# Mutating an antibody Fv against a bacterial exonuclease

The target is a single-stranded DNA-specific exonuclease from Gammaproteobacteria, possibly just one domain of it. The site spans several strands and their adjoining loops.

Target: MLARGGQMFPEPLFDGHFRLLQQRLVGERHLKVMVEPVGGGPLLDGIAFNVDTALWPDNGVREVQLAYKLDINEFRGNRSLQIIIDNIWPI

Starting Fv: VH: QVQLQQSGAEVMKPGASVKISCKGTGYLSRFDFTEWVKQRPGHGLERIGEISARFGITNYNEKFRGKATFTADKSSKTAYMQLSSLTSEDSAVYYCARRPIFEDDEVYWGQGTSVTVSS VL: DVLMTQTPLSLPVSLGDQASISCRSSQSILDQLGNTDFEWYLQKPGQSPKLLIYKVSDRASGVPDRFSGSGSGTDFTLKISRVEAEDLGVYYCFQSNPDPATFGGGTKLEIK

Co-folded model of the target and the binder:
Amino acid sequence: MLARGGQMFPEPLFDGHFRLLQQRLVGERHLKVMVEPVGGGPLLDGIAFNVDTALWPDNGVREVQLAYKLDINEFRGNRSLQIIIDNIWPI
Amino acid sequence: QVQLQQSGAEVMKPGASVKISCKGTGYLSRFDFTEWVKQRPGHGLERIGEISARFGITNYNEKFRGKATFTADKSSKTAYMQLSSLTSEDSAVYYCARRPIFEDDEVYWGQGTSVTVSS
Amino acid sequence: DVLMTQTPLSLPVSLGDQASISCRSSQSILDQLGNTDFEWYLQKPGQSPKLLIYKVSDRASGVPDRFSGSGSGTDFTLKISRVEAEDLGVYYCFQSNPDPATFGGGTKLEIK
């Protein structure tokens, strides 16, 4: 059995239920958020690109279901975990 | 430290196309979007749009749809803007800019590329 | 589209003076969550623009505290408490929510 070089893996896609603590449009149509996992865990910064700006931001939304990928952010010598949101649904 | 280096000045005929490059050097892992800005004397600054190769995103200001086309090469950290069907209205200095996705307090700009359209 | 109107178009000053530059948007740029995506840029002669102020009033990295931004809704102001030679150039306001993002027409800060 031989080891394989150059193998590609798809990025994991996660889903979860989050409290939506902050939302802000940046760059005209990208939704930057701060979320907290409902079952416990750290606060996470996230971004959803190209949202429908007629629907977002929505001050009435307090909880969301997210489909997302994890992203390691390194800035000014600090590493943090952030999420890239593929889909966002109000609950 | 991030630096953005743009391609050199271009003198073009009406009806031609031109492609401007914007190459990033330094720690660019957080700078996934390149924005493009037009500056004409007497018309100030106009944002043309943005591209991210990593996220597969292109967005254009409607005014520039059909005029500007963005491409990028992730491996060389270079973004491109092509301007088509050039007219005298396209004579300007064009800038690229990049900012971090999650931080608001920094923007890096290229040095600008002068495009002159003359017969 | 949101029109950003700057006044004055030209602002002659002596070094050490206070300067004040206005920017007015054609509609409120305050969103339903209380955010305002409003920036000030300085373009010195022969240079590319540089960010001075973001989120209406926050100074960008390396910007001296003689620069202050204020305003809300439709009316925004940049103040320079004591103008220095390095402050000369053209100041632009910029909004990026709502779409499309738009710049003001510019205010030239110059020596009397």
């Amino acid at each position: 059995m031989l080891a394989r070089g150059g193998q590609m893996f798809p990025e994991p896609l996660f889903d979860g239920h989050f409290r939506l603590l902050q939302q802000r449009l940046v760059g005209e149509r990208h939704l930057k958020v701060m979320v907290e996992p409902v079952g416990g865990g750290p606060l996470l910064d996230g971004i959803a690109f190209n949202v429908d700006t007629a629907l977002w931001p929505d001050n009435g939304v307090r909880e969301v279901q997210l489909a997302y990928k994890l992203d390691i952010n390194e800035f000014r010598g600090n590493r943090s975990l952030q999420i890239i949101i593929d889909n966002i649904w109000p609950i | 430290q991030v630096q953005l280096q743009q391609s050199g000045a271009e003198v073009m005929k009406p009806g031609a196309s031109v492609k401007i490059s914007c190459k990033g050097t330094g720690y660019l892992s957080r700078f996934d979007f390149t924005e493009w800005v037009k500056q004409r004397p007497g018309h100030g600054l106009e944002r043309i749009g943005e591209i991210s190769a990593r996220f597969g995103i292109t967005n254009y200001n409607e005014k520039f749809r059909g005029k500007a086309t963005f491409t990028a090469d992730k491996s060389s950290k270079t973004a491109y803007m092509q301007l088509s069907s050039l007219t005298s209205e396209d004579s300007a200095v064009y800038y690229c800019a990049r900012r971090p996705i999650f931080e608001d307090d920094e923007v890096y700009w290229g040095q600008g590329t002068s495009v002159t359209v003359s017969s | 589209d949101v029109l950003m109107t700057q006044t004055p178009l030209s602002l002659p000053v002596s070094l050490g003076d206070q300067a004040s530059i206005s920017c007015r948007s054609s509609q409120s740029i305050l969103d339903q969550l209380g955010n305002t995506d409003f920036e000030w840029y300085l373009q010195k002669p022969g240079q590319s623009p540089k960010l001075l102020i973001y989120k209406v009033s926050d100074r960008a990295s390396g910007v001296p505290d003689r620069f202050s931004g204020s305003g809300s809704g439709t009316d925004f102001t940049l103040k320079i408490s004591r103008v220095e030679a390095e402050d000369l150039g053209v100041y632009y306001c910029f909004q990026s929510n709502p779409d499309p993002a738009t710049f003001g027409g510019g205010t030239k800060l110059e020596i009397k």

All structures and outcomes here are model predictions, and experiments might disagree. Numbering runs sequentially along each chain. Antibody residues are labelled heavy-chain or light-chain, and unlabelled ones belong to the target. Each variant builds on the incumbent, the best design so far.

## Variant 1

Heavy-chain Phe55 to Arg (CDR-H2) changes a ring lying against Phe49 and Ile84. Heavy-chain Asp105 to Ser (CDR-H3) changes a salt-bridge partner of Arg76. The predicted effect on binding is neutral, so the incumbent stays. Arginine keeps both packing contacts and pairs with Asp71, perhaps offsetting the lost bridge.

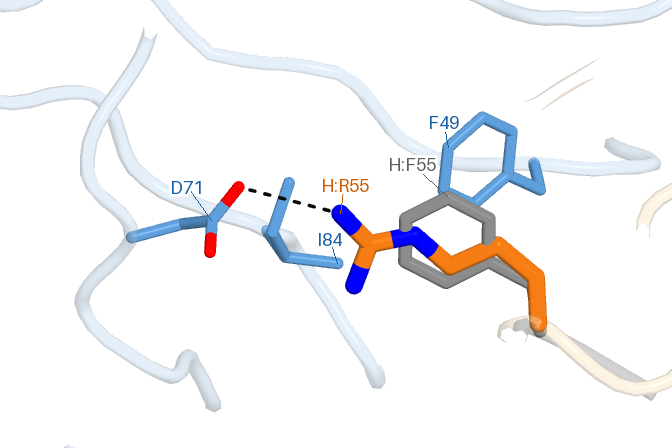
Heavy-chain Phe55 (gray) to Arg (orange), with target Phe49, Asp71 and Ile84 in blue. In every panel, a dashed line is a polar contact in that particular model; the text goes by what most predictions agree on, which may be fewer bonds.

## Variant 2

Heavy-chain Phe33 to Tyr (CDR-H1) alters a ring touching His30 and Phe49, while heavy-chain Asp105 to Asn revisits the Arg76 bridge. Modelled association is strongly disfavored. Tyrosine hydrogen-bonds to the Gly27 backbone instead, and asparagine makes no lasting contact. The hydroxyl may draw the ring away from useful packing.

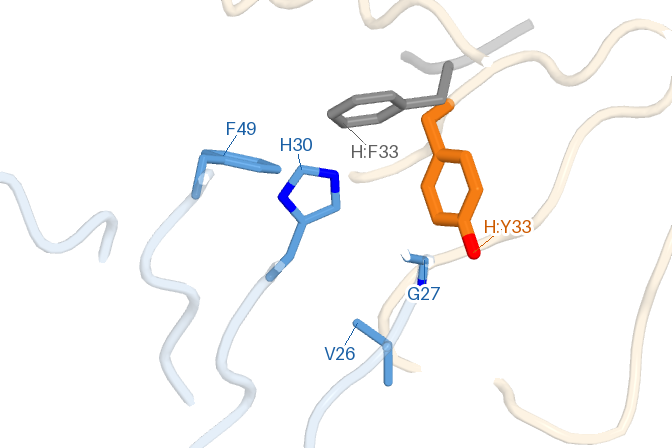
Heavy-chain Phe33 to Tyr, with target Gly27, His30 and Phe49.

## Variant 3

Heavy-chain Asn59 to Tyr (CDR-H2) replaces a residue touching Arg29 and hydrogen-bonding to Asn50. Light-chain Leu33 to Phe (CDR-L1) replaces one against target Gln23, Pro57 and Asn59. This interface is predicted to bind worse. Phenylalanine adds Asp58, while tyrosine rests on Glu28 and Arg29 but forfeits the Asn50 bond, the likelier cost.

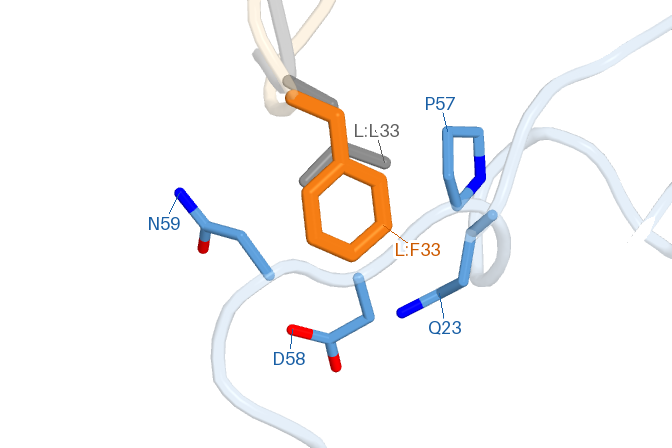
Light-chain Leu33 to Phe, with target Gln23, Pro57, Asp58 and Asn59.

## Variant 4

Heavy-chain Ser29 to Tyr (CDR-H1) enlarges a residue grazing Glu74. Heavy-chain Phe102 to Trp (CDR-H3) enlarges one covering Lys32, Asp45, Gly46, Ile47 and Gln82. Our model suggests the pair enhances recognition, and both carry forward. Tyrosine packs against Glu74, while tryptophan leaves Lys32, reaches Asn73 and hydrogen-bonds to Asp71. Either larger ring could help by covering more surface.

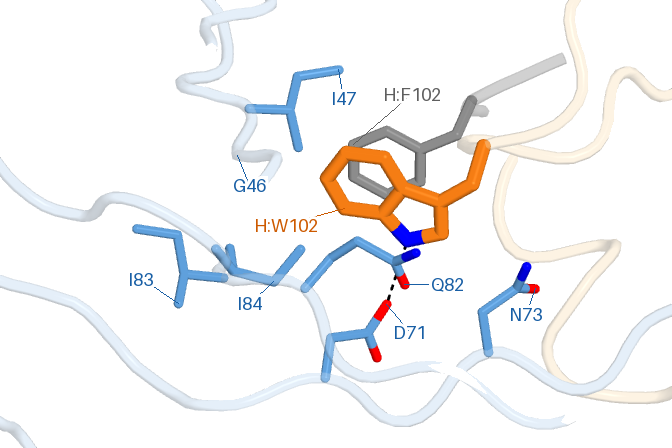
Heavy-chain Phe102 to Trp, with target Ile47, Asp71, Asn73 and Gln82.

## Variant 5

Heavy-chain Arg30 to Gly (CDR-H1) removes a side chain brushing Asn73 and Glu74. Light-chain Asp37 to Asn (CDR-L1) neutralizes a salt-bridge partner of Arg24. This Fv is expected to bind more avidly and becomes the incumbent. Asparagine hydrogen-bonds to the Leu25 backbone. Glycine has no stable contact, but its flexibility may help heavy-chain Tyr29 form its new hydrogen bonds with Asp71 and Ile72.

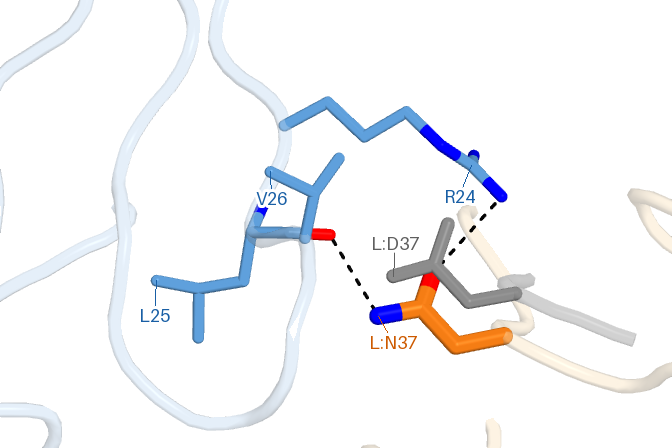
Light-chain Asp37 to Asn, with target Arg24, Leu25 and Val26.

## Variant 6

Heavy-chain Asn59 to Val changes the partner of Arg29 and Asn50. Light-chain Pro100 to Ser (CDR-L3) changes a residue skimming Glu28. The computed effect on binding is detrimental. Serine gains a backbone hydrogen bond with Glu28, but valine's nonpolar side chain cannot bond to Asn50, which probably matters more.

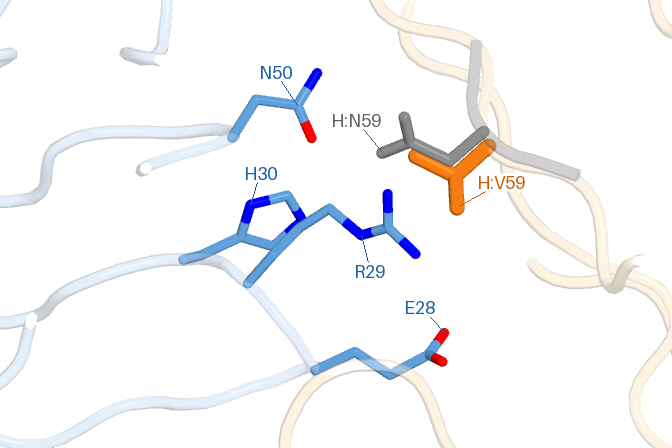
Heavy-chain Asn59 to Val, with target Arg29 and Asn50.

## Variant 7

Heavy-chain Arg54 to His (CDR-H2) replaces a salt-bridge partner of Asp71. Heavy-chain Ile101 to Pro (CDR-H3) replaces a residue whose backbone bonds to Lys32. Predicted association is heavily disfavored. Both interactions vanish, plausibly because histidine is shorter and mostly uncharged, and proline constrains the backbone.

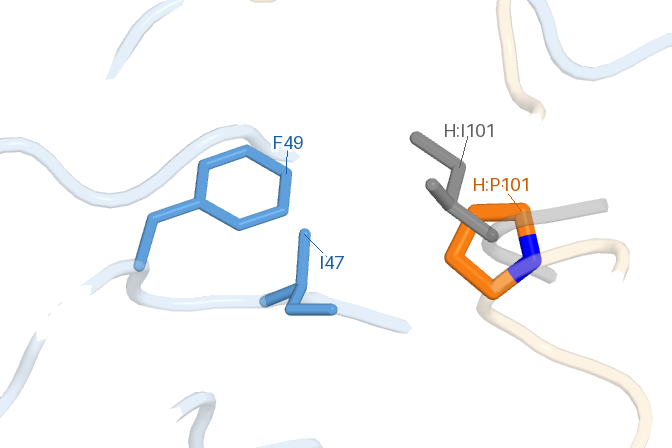
Heavy-chain Ile101 to Pro, with target Ile47 and Phe49.

## Variant 8

Heavy-chain Phe55 to Asn swaps the ring on Phe49 and Ile84. Light-chain Thr36 to Val (CDR-L1) alters an unengaged position. The modelled interface binds far worse. Valine gains a backbone bond with Arg24, but asparagine disengages, and neighboring contacts with Asp71 and Phe49 disappear. A short polar residue seems unable to anchor CDR-H2.

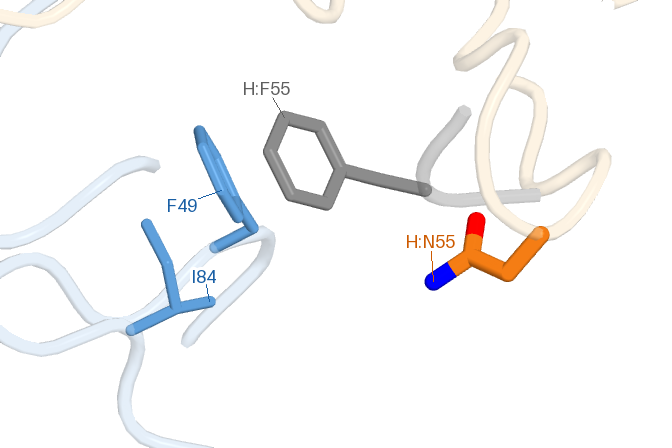
Heavy-chain Phe55 to Asn, with target Phe49 and Ile84.

## Variant 9

Heavy-chain Arg54 to Tyr changes the Asp71 partner. Light-chain Asn35 to Trp (CDR-L1) changes a residue touching Arg24 and bonding to the Gln23 backbone. Our model suggests these mutations hinder recognition. Tryptophan keeps both contacts and adds Gln22, whereas tyrosine only grazes Arg4 and Glu11, making the lost salt bridge the likelier cause.

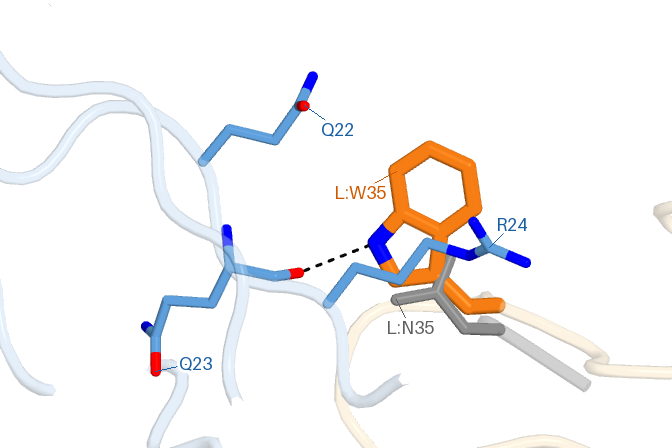
Light-chain Asn35 to Trp, with target Gln22, Gln23 and Arg24.

## Variant 10

Heavy-chain Phe55 to Lys and heavy-chain Trp102 to Lys replace rings covering the patch around Ile47, Phe49 and Ile84. This Fv is expected to bind much less avidly. The lysines form salt bridges with Asp86 and Asp45 respectively but abandon those hydrophobic residues, apparently a poor trade.

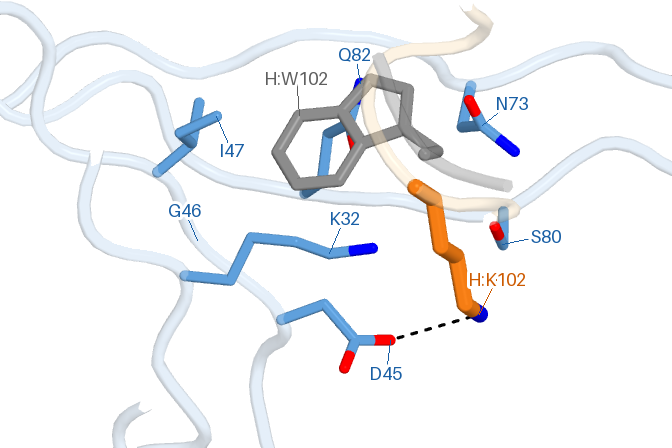
Heavy-chain Trp102 to Lys, with target Lys32, Asp45, Ile47 and Asn73.

## Variant 11

Heavy-chain Tyr27 to Leu (CDR-H1) and heavy-chain Glu50 to Gly (CDR-H2) replace hydrogen-bond partners of the Glu74 backbone and His30, respectively. The predicted effect on binding is severely detrimental. Neither replacement holds a contact, probably because neither has a polar side chain. Their shares of the loss cannot be separated.

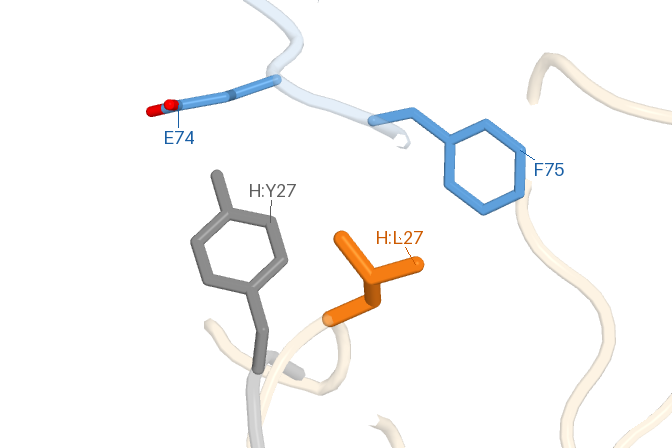
Heavy-chain Tyr27 to Leu, with target Glu74 and Phe75.

## Variant 12

Heavy-chain Ile57 to Val (CDR-H2) and heavy-chain Glu103 to Ser (CDR-H3) shorten residues resting on Phe49 and Phe75, respectively. Computed association is disfavored. Valine still reaches Phe49, but serine loses Phe75, and two hydrogen bonds to Asp71 disappear elsewhere. The longer side chains may help seat the loops.

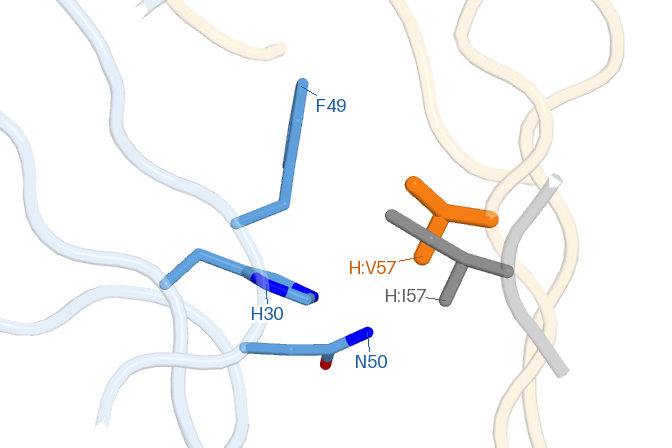
Heavy-chain Ile57 to Val, with target His30, Phe49 and Asn50.

## Variant 13

Heavy-chain Phe55 to Val and heavy-chain Asn59 to Arg revisit the contacts with Phe49, Ile84 and Asn50. Light-chain Thr36 to Leu alters an unengaged residue, and light-chain Ser61 to Asn (CDR-L2) one grazing Arg76. The interface is predicted to bind far worse. Leucine stays unengaged and asparagine meets Arg76. Valine loses Ile84, while arginine trades Asn50 for a Glu28 salt bridge beside like-charged Arg29. These heavy-chain changes look the likelier causes.

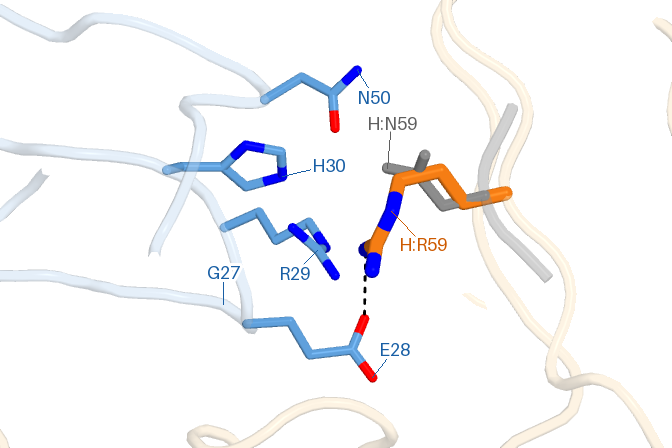
Heavy-chain Asn59 to Arg, with target Glu28, Arg29 and Asn50.

## Variant 14

Heavy-chain Tyr29 to Ser reverts a residue contacting Asp71 through Asn73. Light-chain Gln32 to Val (CDR-L1) changes one contacting target Pro57 through Asn59. In CDR-L3, light-chain Asn97 to Ser alters a residue brushing Leu25, and light-chain Asp99 to Ala one paired with Arg29 but close to Glu28.

Our model suggests this set enhances recognition, making it the incumbent. Alanine touches Glu28 without charge repulsion, and valine retains target Pro57 and Asn59. The light-chain serine stays peripheral, while the heavy-chain serine meets Glu74, which gains a backbone bond with heavy-chain Gly30. Relieved repulsion and a reseated loop are plausible reasons, but no mutation is isolated.

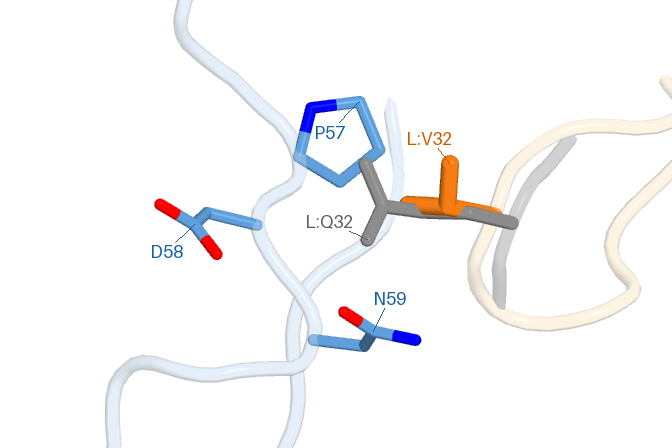
Light-chain Gln32 to Val, with target Pro57, Asp58 and Asn59.

## Variant 15

Heavy-chain Phe31 to Asn (CDR-H1) replaces a ring against Phe75. Light-chain Ser97 to Ala changes a residue skimming Leu25 and Glu28. This Fv is expected to bind about as avidly as the incumbent, which stays. Asparagine hydrogen-bonds to Asp71 and Asn73 and alanine meets Leu25, perhaps balancing the lost ring contact.

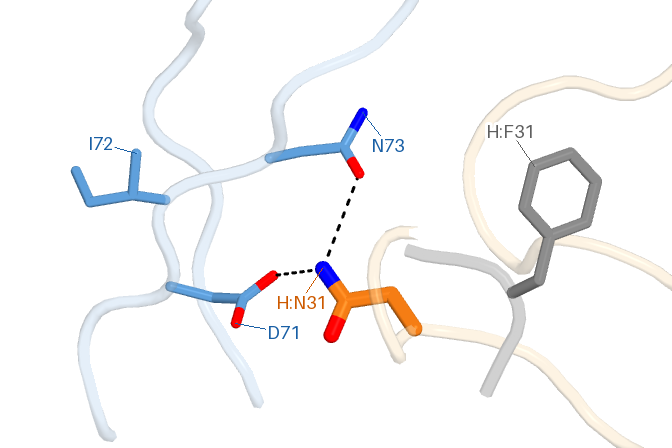
Heavy-chain Phe31 to Asn, with target Asp71 and Asn73 and the old binder overlaid on the new pose.

## Variant 16

Heavy-chain Arg54 to Ser changes a partner of Asp71 and Ile72, and heavy-chain Asn59 to Tyr the partner of Asn50. The modelled effect on binding is detrimental. Serine disengages, and tyrosine's hydrogen bonds with Glu28 and Arg29 apparently cannot replace the original interactions.

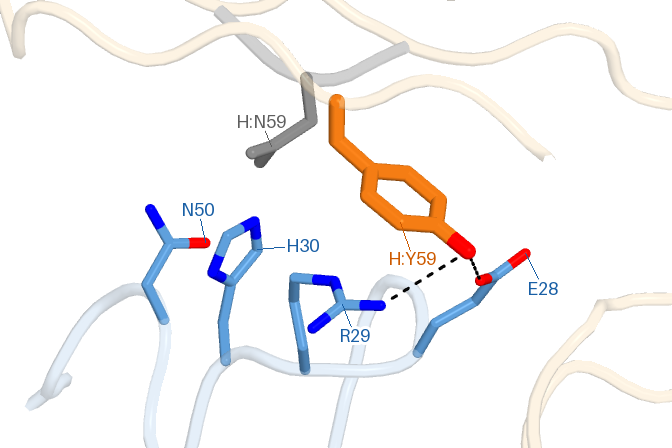
Heavy-chain Asn59 to Tyr, with target Glu28, Arg29 and Asn50.

## Variant 17

Light-chain Leu33 to Phe revisits the residue against target Gln23, Pro57 and Asn59. Light-chain Ser97 to Thr enlarges the one skimming Leu25 and Glu28. Predicted association is on par with the incumbent, which stays. Phenylalanine adds Asp58 and threonine packs more closely, but extra bulk here seems to offer little.

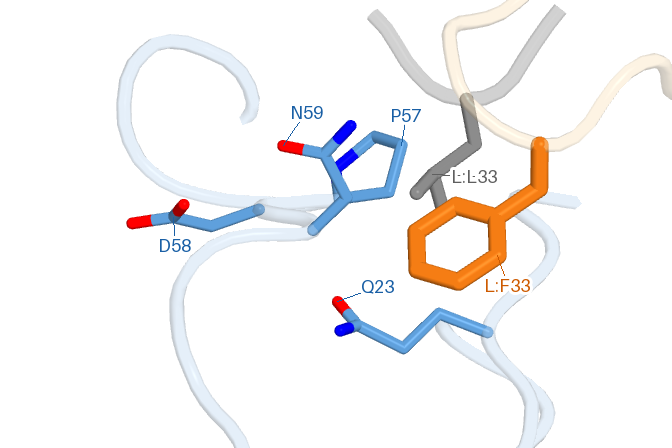
Light-chain Leu33 to Phe, with target Gln23, Pro57, Asp58 and Asn59.

## What the predictions favor

Variant 14 is the best overall, predicted to bind far better than the start. It carries heavy-chain Arg30 to Gly and Phe102 to Trp, plus light-chain Gln32 to Val, Asp37 to Asn, Asn97 to Ser and Asp99 to Ala.

Final Fv: VH: QVQLQQSGAEVMKPGASVKISCKGTGYLSGFDFTEWVKQRPGHGLERIGEISARFGITNYNEKFRGKATFTADKSSKTAYMQLSSLTSEDSAVYYCARRPIWEDDEVYWGQGTSVTVSS VL: DVLMTQTPLSLPVSLGDQASISCRSSQSILDVLGNTNFEWYLQKPGQSPKLLIYKVSDRASGVPDRFSGSGSGTDFTLKISRVEAEDLGVYYCFQSSPAPATFGGGTKLEIK

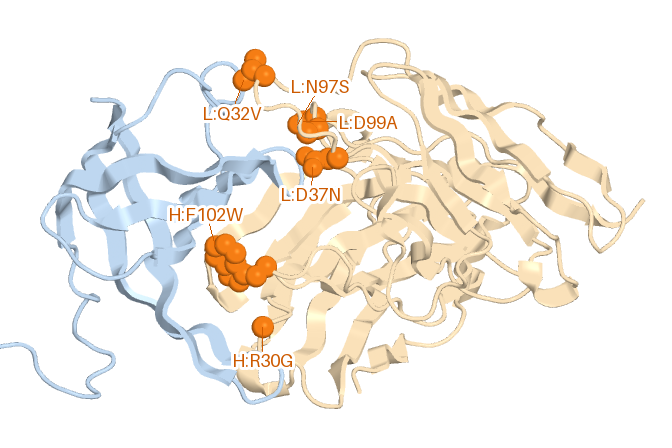
The final complex, with the target pale blue, the binder pale orange and side chains differing from the start as orange spheres.

Because mutations come in groups, preferences at single positions are inferences. The predictions favor covering Ile47, Phe49 and Ile84 with large hydrophobic side chains: heavy-chain Phe33, Phe55, Ile57, Ile101 and Trp102. Arginine appears tolerable at heavy-chain 55, where it preserves that packing.

Around this core, they favor matched polar partners: heavy-chain Arg54 for Asp71, heavy-chain Asn59 for Asn50, and heavy-chain Glu50 for His30. Neutral residues appear suitable at light-chain 37 and 99, while light-chain 33 and 97 seem permissive. The predictions disfavor shrinking the core residues, placing tyrosine at heavy-chain 33 or proline at heavy-chain 101, and gaining salt bridges at the cost of hydrophobic packing.